# A Nanobody on the Helix-and-Strand Face of Veg

## The site and the starting contacts

The target is Veg protein from Lactobacillales, and the patch in play is chemically mixed. One helix near its N-terminus offers greasy side chains next to a lysine and a glutamate. Beside it lie a short second helix, an acidic loop and a strand whose backbone can still pair with a partner. A binder has to bury the oily parts without stranding the charges. Everything here, structures and binding outcomes alike, is computed from modelled complexes; nothing is measured.

Target sequence: MPSTIDKIKSELTDNKGMPVTITTQLGRKKAKQQKGILKEVYPSVFIVELNDDTFVDRVSYSYTDVLTENIKLEFGDESVVE

Starting nanobody sequence: QVQLQESGGGLVQAGESLRLSCAASGGTLSKYDMGWFRQAPGKEREFVASIDWSSGSTYAMDFVKGRFTISRDNSKNTLYLQMNSLKPEDTAVYYCAAIRIYMSGRKLHVHAYWGQGTQVTVSS

A model of the two together, with the target as the first chain:
């Protein structure tokens, strides 16, 4: 029943407030990892507060960014798998 | 293993219509959403519309709302995209995809099968 976008939104809502690692695709085999907190889940975007030394950046991402794997998400601070 | 083959692309003038087809073979689609994506030269691949295969529920992005209609034919294992009122900015390679979203451990996974794409070109 739920759309693909609704499935992503539901998973993010379940993890609201959690630490998150975002892997952003920058092009040909280039990726950047950033750590932050999943702060808000809105109808069309979600907001991550990224940790950047002395500054805290709030960045909005679209759900299509997740769907197309322009970004990849991993929740939690630990390296433990499952 | 699911294999997807798109067809129906071509060259059209602005305001005209095209219908894309995507034939699926080689596996079950029951765990997957089916969808259309597009990629214009020099741009990232973007989501267009999707349909939940089992329920038939659809979703389309605002930039195509009212112009494109996604549908399916269960008996032919085929996904369709009816594209009306085409604009030059709709020019792209259109990809069919079968997509499953799930959490495994702490990672959000996207598992997708992709077709090879069909070119749609809209001249002004």
């Amino acid at each position: 029943m739920p759309s693909t976008i609704d499935k992503i939104k539901s998973e993010l809502t379940d993890n609201k407030g959690m630490p998150v690692t975002i892997t952003t695709q920058l092009g040909r085999k280039k990726a950047k990892q950033q750590k932050g907190i999943l702060k808000e889940v809105y109808p069309s975007v979600f907001i991550v507060e990224l940790n950047d030394d002395t500054f805290v950046d709030r960045v909005s991402y679209s759900y299509t960014d997740v769907l197309t794997e322009n970004i990849k998400l991993e929740f939690g601070d630990e390296s433990v798998v499952e | 293993q699911v294999q997807l083959q798109e067809s129906g692309g071509g060259l059209v003038q602005a305001g005209e219509s095209l219908r894309l087809s995507c034939a699926a073979s080689g596996g079950t689609l029951s765990k997957y959403d089916m969808g259309w994506f597009r990629q214009a030269p020099g741009k990232e691949r973007e989501f267009v519309a999707s349909i939940d295969w089992s329920s038939g529920s659809t979703y389309a992005m605002d930039f195509v709302k009212g112009r494109f209609t996604i549908s399916r034919d269960n008996s032919k294992n085929t996904l369709y995209l009816q594209m009306n009122s085409l604009k030059p900015e709709d020019t792209a390679v259109y990809y069919c995809a079968a997509i499953r979203i799930y959490m495994s451990g702490r990672k959000l996974h996207v598992h997708a099968y992709w077709g090879q794409g069909t070119q749609v070109t809209v001249s002004s």

In the starting model, binder Asp33 in CDR1 hydrogen-bonds with target Thr4 and forms a salt bridge with target Lys7. Binder Phe47, in the framework, covers target Ile5, Thr64 and Leu67. CDR3 does much of the rest: Ile99 meets target Leu67, Ile101 sits against Thr4 and Ile8, Met103 reaches Glu11 and Phe75, and Val110 lies by Glu69. The backbones of binder Arg106 and Leu108 pair with those of target Phe75 and Leu73. This design is the first running best.

## CDR2 and CDR3 over the first helix

If we introduce Ser57→Leu (CDR2) and Ile101→Asn (CDR3) together, what we will see is looser predicted binding, by a plain margin. The running best stays. Ser57 only grazes target Met1, while Ile101 rests on Thr4 and Ile8. Neither replacement has a placement we can trust. A likely factor is that polar Asn suits apolar Ile8 less well than Ile does, but the pair hides each swap's share.

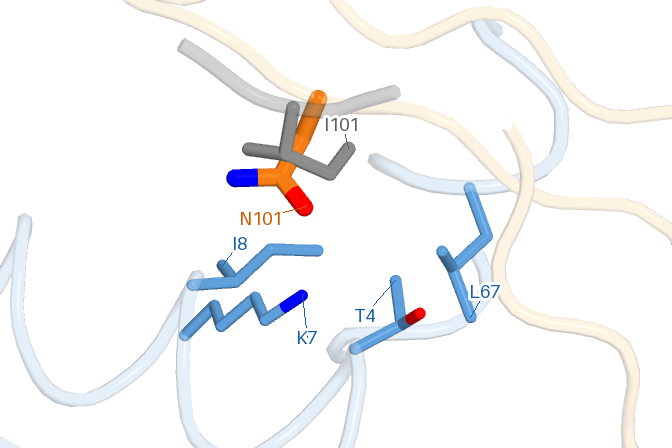
Close-up of Ile101→Asn, old side chain gray and new one orange, with target Thr4, Lys7, Ile8 and Leu67 in blue. Each close-up shows one of several predicted models, with close polar atoms joined by dashes; the text follows the consensus of the predictions, so the two can differ.

Mut Met103→Val, in CDR3 | predicted affinity flag: UP, plainly. This variant becomes the running best. Met103 touches target Glu11 and Phe75; the shorter Val keeps Glu11 and lets go of Phe75. Binder Leu108 picks up Phe75 instead, which may make up for the loss, while Arg106 drops its contact with target Gly76. The contacts alone don't clearly explain the gain.

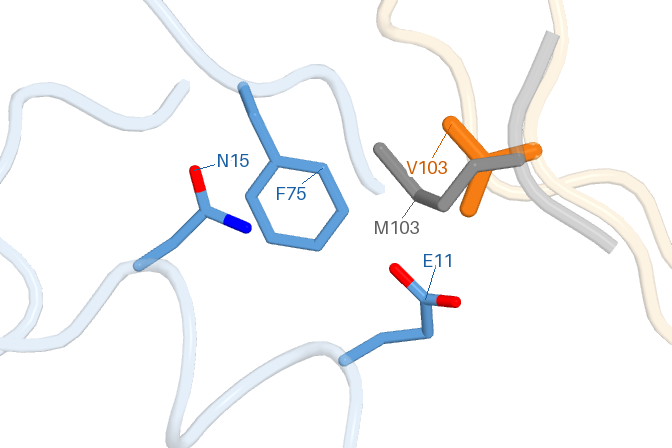
Close-up of Met103→Val with target Glu11, Asn15 and Phe75.

The predicted outcome for Tyr59→Leu (CDR2) with Lys107→Asn (CDR3), with the running best as the point of comparison, is a large loss. Nothing is carried forward. Tyr59 lightly meets target Ile5, and Lys107 lies along target Glu74. Neither new side chain settles reliably. Asn lacks the positive charge that suits Glu74, and Leu lacks Tyr's ring; either could matter, and the pair can't say which does.

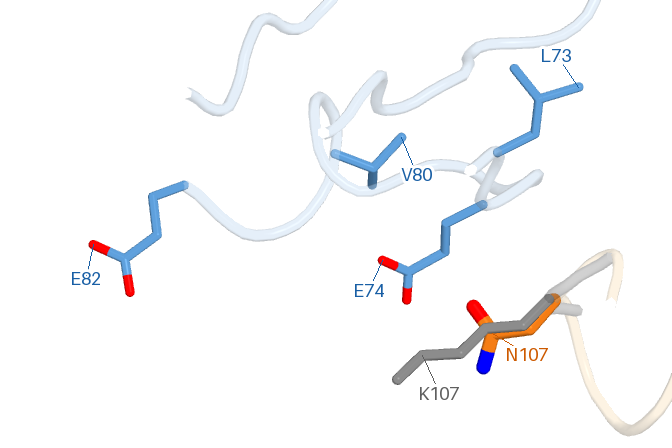
Close-up of Lys107→Asn with target Leu73, Glu74, Val80 and Glu82.

Variant Ile101→Trp, modelled against the target: a large predicted loss in affinity. The running best keeps Ile101, which sits on target Thr4 and Ile8. The model finds no dependable position for Trp. This swap stands alone, so the loss belongs to it, and the probable reason is size: Trp is much bulkier than the Ile it replaces.

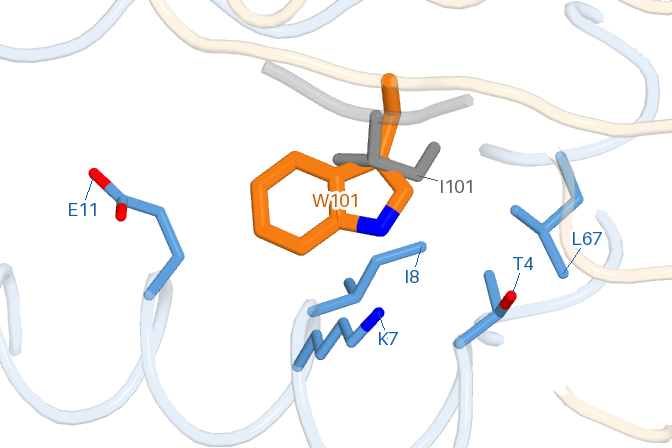
Close-up of Ile101→Trp with target Thr4, Lys7, Ile8, Glu11 and Leu67.

## The strand, the acidic loop and Lys7

For Arg106→Gly and Ala112→Lys, both in CDR3, the consequence for complex formation is a plain predicted gain, and the pair becomes the running best. Gly106 loses Arg's side-chain contact with target Phe75 but keeps the backbone hydrogen bond there. Ala112 has no steady partner; Lys112 hydrogen-bonds to the backbone of target Leu67 and forms a salt bridge with target Glu69. That opposite-charge match is a plausible contributor. The whole pose shifts too: binder Ser50 gains a hydrogen bond with target Thr4, while Lys107 leaves Glu74 and Leu108 leaves Phe75. The credit stays shared.

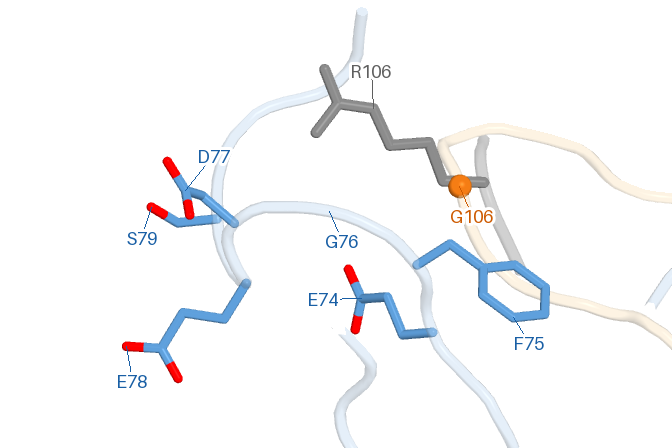
Close-up of Arg106→Gly with target Glu74, Phe75, Gly76, Asp77, Glu78 and Ser79.

If we introduce Asp52→Gln, in CDR2, what we will see is much looser predicted binding. The swap is dropped. In the running best, Asp52 forms a salt bridge with target Lys7; Gln52 manages only slight contact with it. Gln gives up the charge, and it seems to gain no firm contact in exchange.

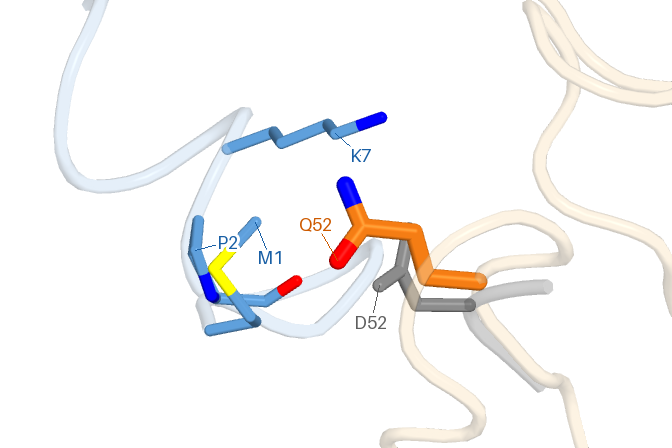
Close-up of Asp52→Gln with target Met1, Pro2 and Lys7.

Mut Ser57→Arg (CDR2) plus Gly106→Ala (CDR3) | predicted affinity flag: DOWN, plainly. The running best is unchanged. Ser57 hydrogen-bonds to the backbone of target Met1 and rests on Ser3. Arg57 replaces this with loose contact to Met1 and Asp6, so a long charged chain may be a poor stand-in for a small polar one. Ala106 keeps the backbone bond to target Phe75, and binder Lys107 regains Glu74. The two swaps remain untested apart.

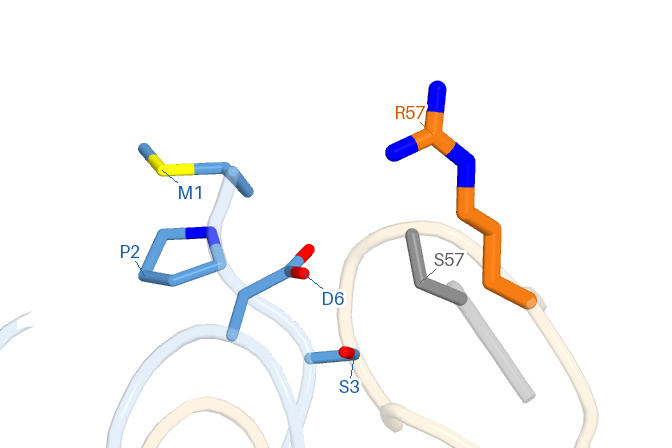
Close-up of Ser57→Arg with target Met1, Pro2, Ser3 and Asp6.

The predicted outcome for Val110→Pro, in CDR3, with the running best as the point of comparison, is a large loss. Val110 stays. It nestles against target Val66, Leu67 and Glu69, whereas Pro110 has no placement worth trusting. Proline's ring restricts the backbone, which may keep this stretch of the loop from holding its shape.

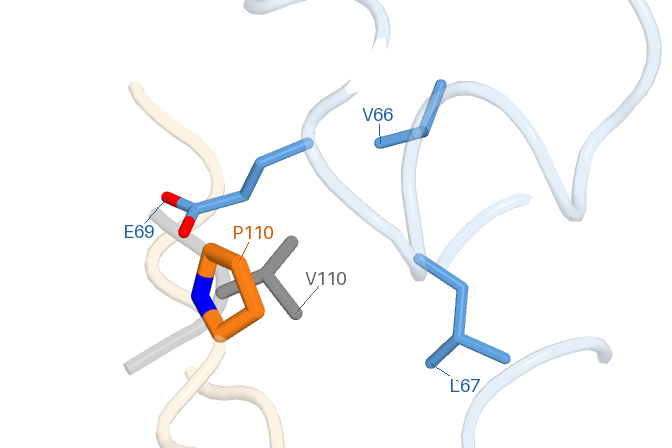
Close-up of Val110→Pro with target Val66, Leu67 and Glu69.

## CDR2 and CDR1 at the start of the helix

Variant Ser55→Trp (CDR2) with Ile101→Val (CDR3), modelled against the target: a large predicted loss in affinity. Both swaps are set aside. Ser55 sits against target Met1, but Trp55 hardly meets it. Val101 still covers target Ile8 and adds Lys7. Elsewhere, binder Ser50 loses its hydrogen bond with Thr4, and Ser57 loses its bond to the Met1 backbone. Trp's bulk may be what disturbs this edge, though the pair leaves that unproven.

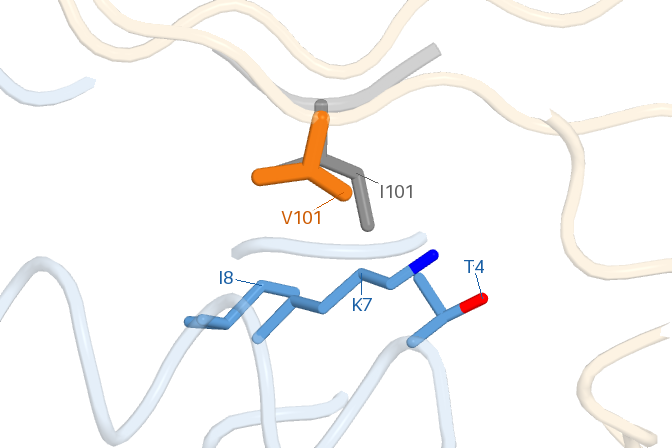
Close-up of Ile101→Val with target Thr4, Lys7 and Ile8.

For Asp52→Trp alone, the consequence for complex formation is a large predicted loss, and Asp52 remains in the running best. Its salt bridge with target Lys7 has no readable replacement, because Trp52 is not placed with any confidence. A side chain this large may simply not fit here.

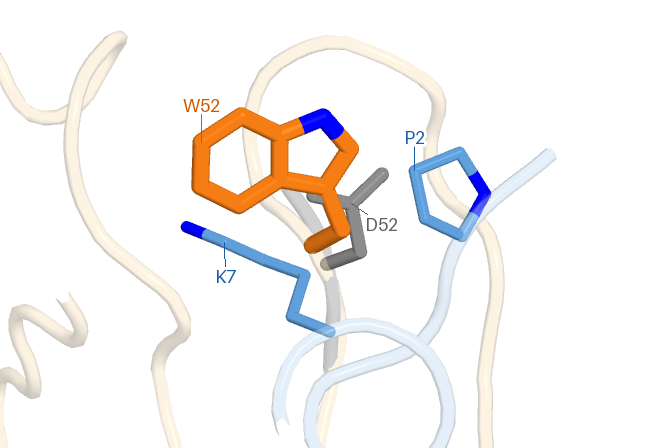
Close-up of Asp52→Trp with target Pro2 and Lys7.

If we introduce Asp33→Ser, in CDR1, what we will see is much looser predicted binding. The running best holds on to Asp33, which hydrogen-bonds with target Thr4, through both its side chain and its backbone, and forms a salt bridge with Lys7. Ser33 has no reliable pose. Ser is polar but uncharged, so it can't offer Lys7 an opposite charge, a probable cause of the drop.

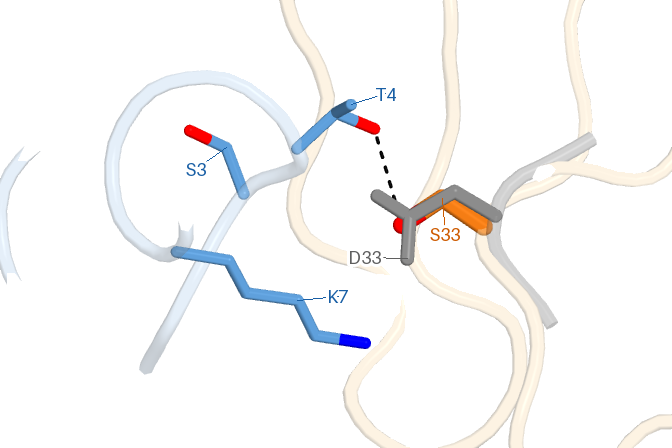
Close-up of Asp33→Ser with target Ser3, Thr4 and Lys7.

Mut Asp52→Val (CDR2) plus Val103→Met (CDR3) | predicted affinity flag: UP, by a large margin. This pair becomes the running best. Val52 trades the salt bridge for close contact with target Ser3 and Lys7. Met103 keeps Glu11 and reaches Phe75 again. Binder Ser57 now touches Met1 and hydrogen-bonds to the backbone of Pro2. There are costs: Asp33 loses its bond to the Thr4 backbone, and Leu108 loses side-chain contact with Leu73. Added apolar contact may outweigh them, but the swaps share the credit.

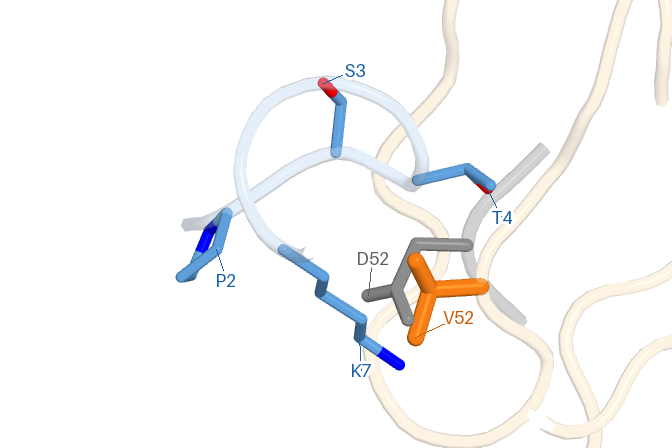
Close-up of Asp52→Val with target Pro2, Ser3, Thr4 and Lys7.

## Gly105, then Lys7 and Ile5 again

The predicted outcome for Gly105→Ile, in CDR3, with the running best as the point of comparison, is a wash. The running best keeps Gly105. Both residues come only faintly near target Glu74, so the larger side chain probably has little to act on.

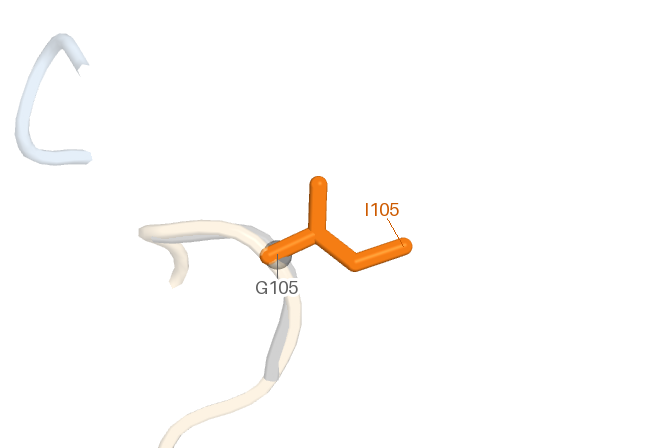
Close-up of Gly105→Ile, with no target residue near enough to be drawn.

Variant Asp33→His (CDR1) with Val52→Glu (CDR2), modelled against the target: a large predicted loss in affinity. Neither swap is kept. His33 still hydrogen-bonds with target Thr4, but the salt bridge with Lys7 is gone. Glu52 carries a negative charge yet makes only faint contact with Pro2 and Thr4, in place of Val52's hold on Ser3 and Lys7. Losing the charge pair at Lys7 may be the main cost, though the pair can't confirm it.

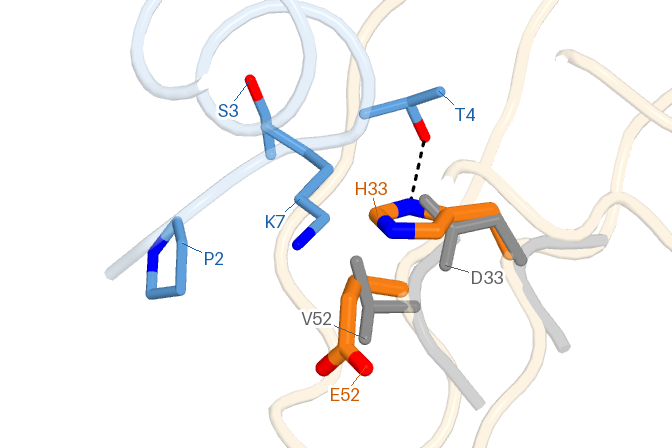
Close-up of Asp33→His and Val52→Glu with target Pro2, Ser3, Thr4 and Lys7.

For Tyr59→Thr (CDR2) and Ile99→Tyr (CDR3), the consequence for complex formation is a large predicted loss, so both originals stay. Thr59 still touches target Ile5, and Tyr99 keeps Leu67 while adding Thr4. Binder Phe37 gains Leu67 and Thr68, but Val52 leaves Lys7 and Ser57 loses Met1. Thr offers less surface than Tyr, a possible factor; otherwise the mixed contacts don't account for so large a drop.

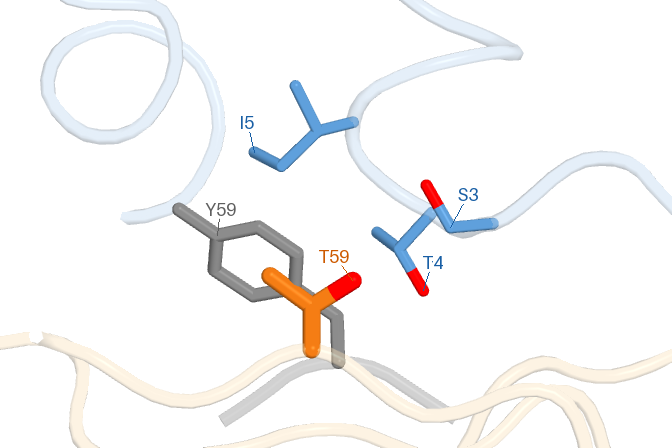
Close-up of Tyr59→Thr with target Ser3, Thr4 and Ile5.

If we introduce Val52→Asp and Trp53→Val, both in CDR2, what we will see is much looser predicted binding. The running best stands. Asp52 recovers the salt bridge with target Lys7 and keeps Ser3, while residue 53 has no steady target contact before or after. Binder Ser50 loses its bond with Thr4, and Ser57 loses its bonds to the backbones of Met1 and Pro2. Those lost polar contacts may outweigh the regained charge pair.

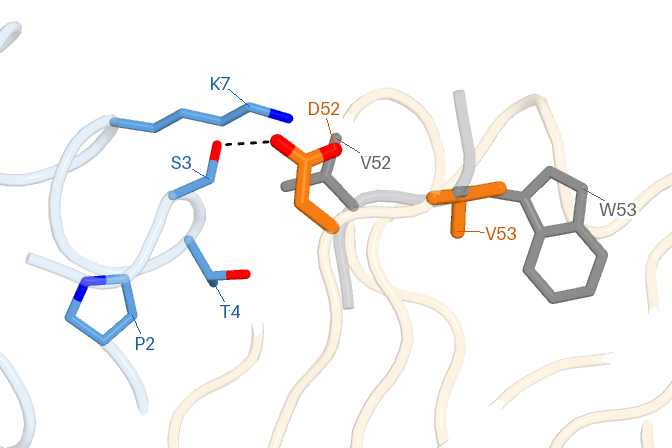
Close-up of Val52→Asp and Trp53→Val with target Pro2, Ser3, Thr4 and Lys7.

## The final design

The overall best is the variant that brought in Val52 and Met103. It differs from the start by Asp52→Val, Arg106→Gly and Ala112→Lys, since position 103 has returned to Met. Its predicted gain over the start is large, and its modelled interface is confident.

Final nanobody sequence: QVQLQESGGGLVQAGESLRLSCAASGGTLSKYDMGWFRQAPGKEREFVASIVWSSGSTYAMDFVKGRFTISRDNSKNTLYLQMNSLKPEDTAVYYCAAIRIYMSGGKLHVHKYWGQGTQVTVSS

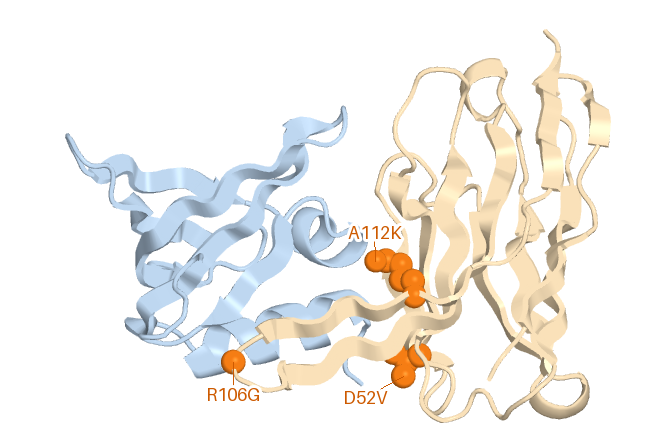
The whole final complex, target pale blue and binder pale orange, with the side chains that differ from the start as orange spheres.

## What this target wants from a binder

The predictions favor one acid facing target Lys7, at binder position 33. Ser there costs a great deal on its own, and His falls in a pair. Position 52, close by, is a different case. Gln and Trp each fail alone, and Val arrives with a large gain shared with Met103. Returning to Asp restores the salt bridge but still accompanies a loss, so a small apolar residue looks best, with some doubt.

Against target Ile8, position 101 favors Ile. Trp is clearly poor, while Asn and Val were tried only in losing pairs. Position 103 accepts Val or Met beside Glu11, and the better choice seems to depend on the surroundings. Position 110 wants Val against Val66 and Leu67, and proline should be avoided there. Tyr59 over Ile5 and Ile99 over Leu67 are worth keeping, though their replacements were never tested alone.

Around target Met1 and Pro2, small polar Ser at positions 55 and 57 serves well; the larger residues tried there all came in losing pairs. Along the strand, the backbone at position 106 pairs with Phe75 whether the residue is Arg, Gly or Ala, so no large side chain is needed for that bond. Lys112 suits acidic Glu69, although its gain is shared with Gly106. In short, the predictions favor compact apolar residues over the greasy patches, charges only where an opposite charge waits, and no bulky aromatic at positions 52 or 101.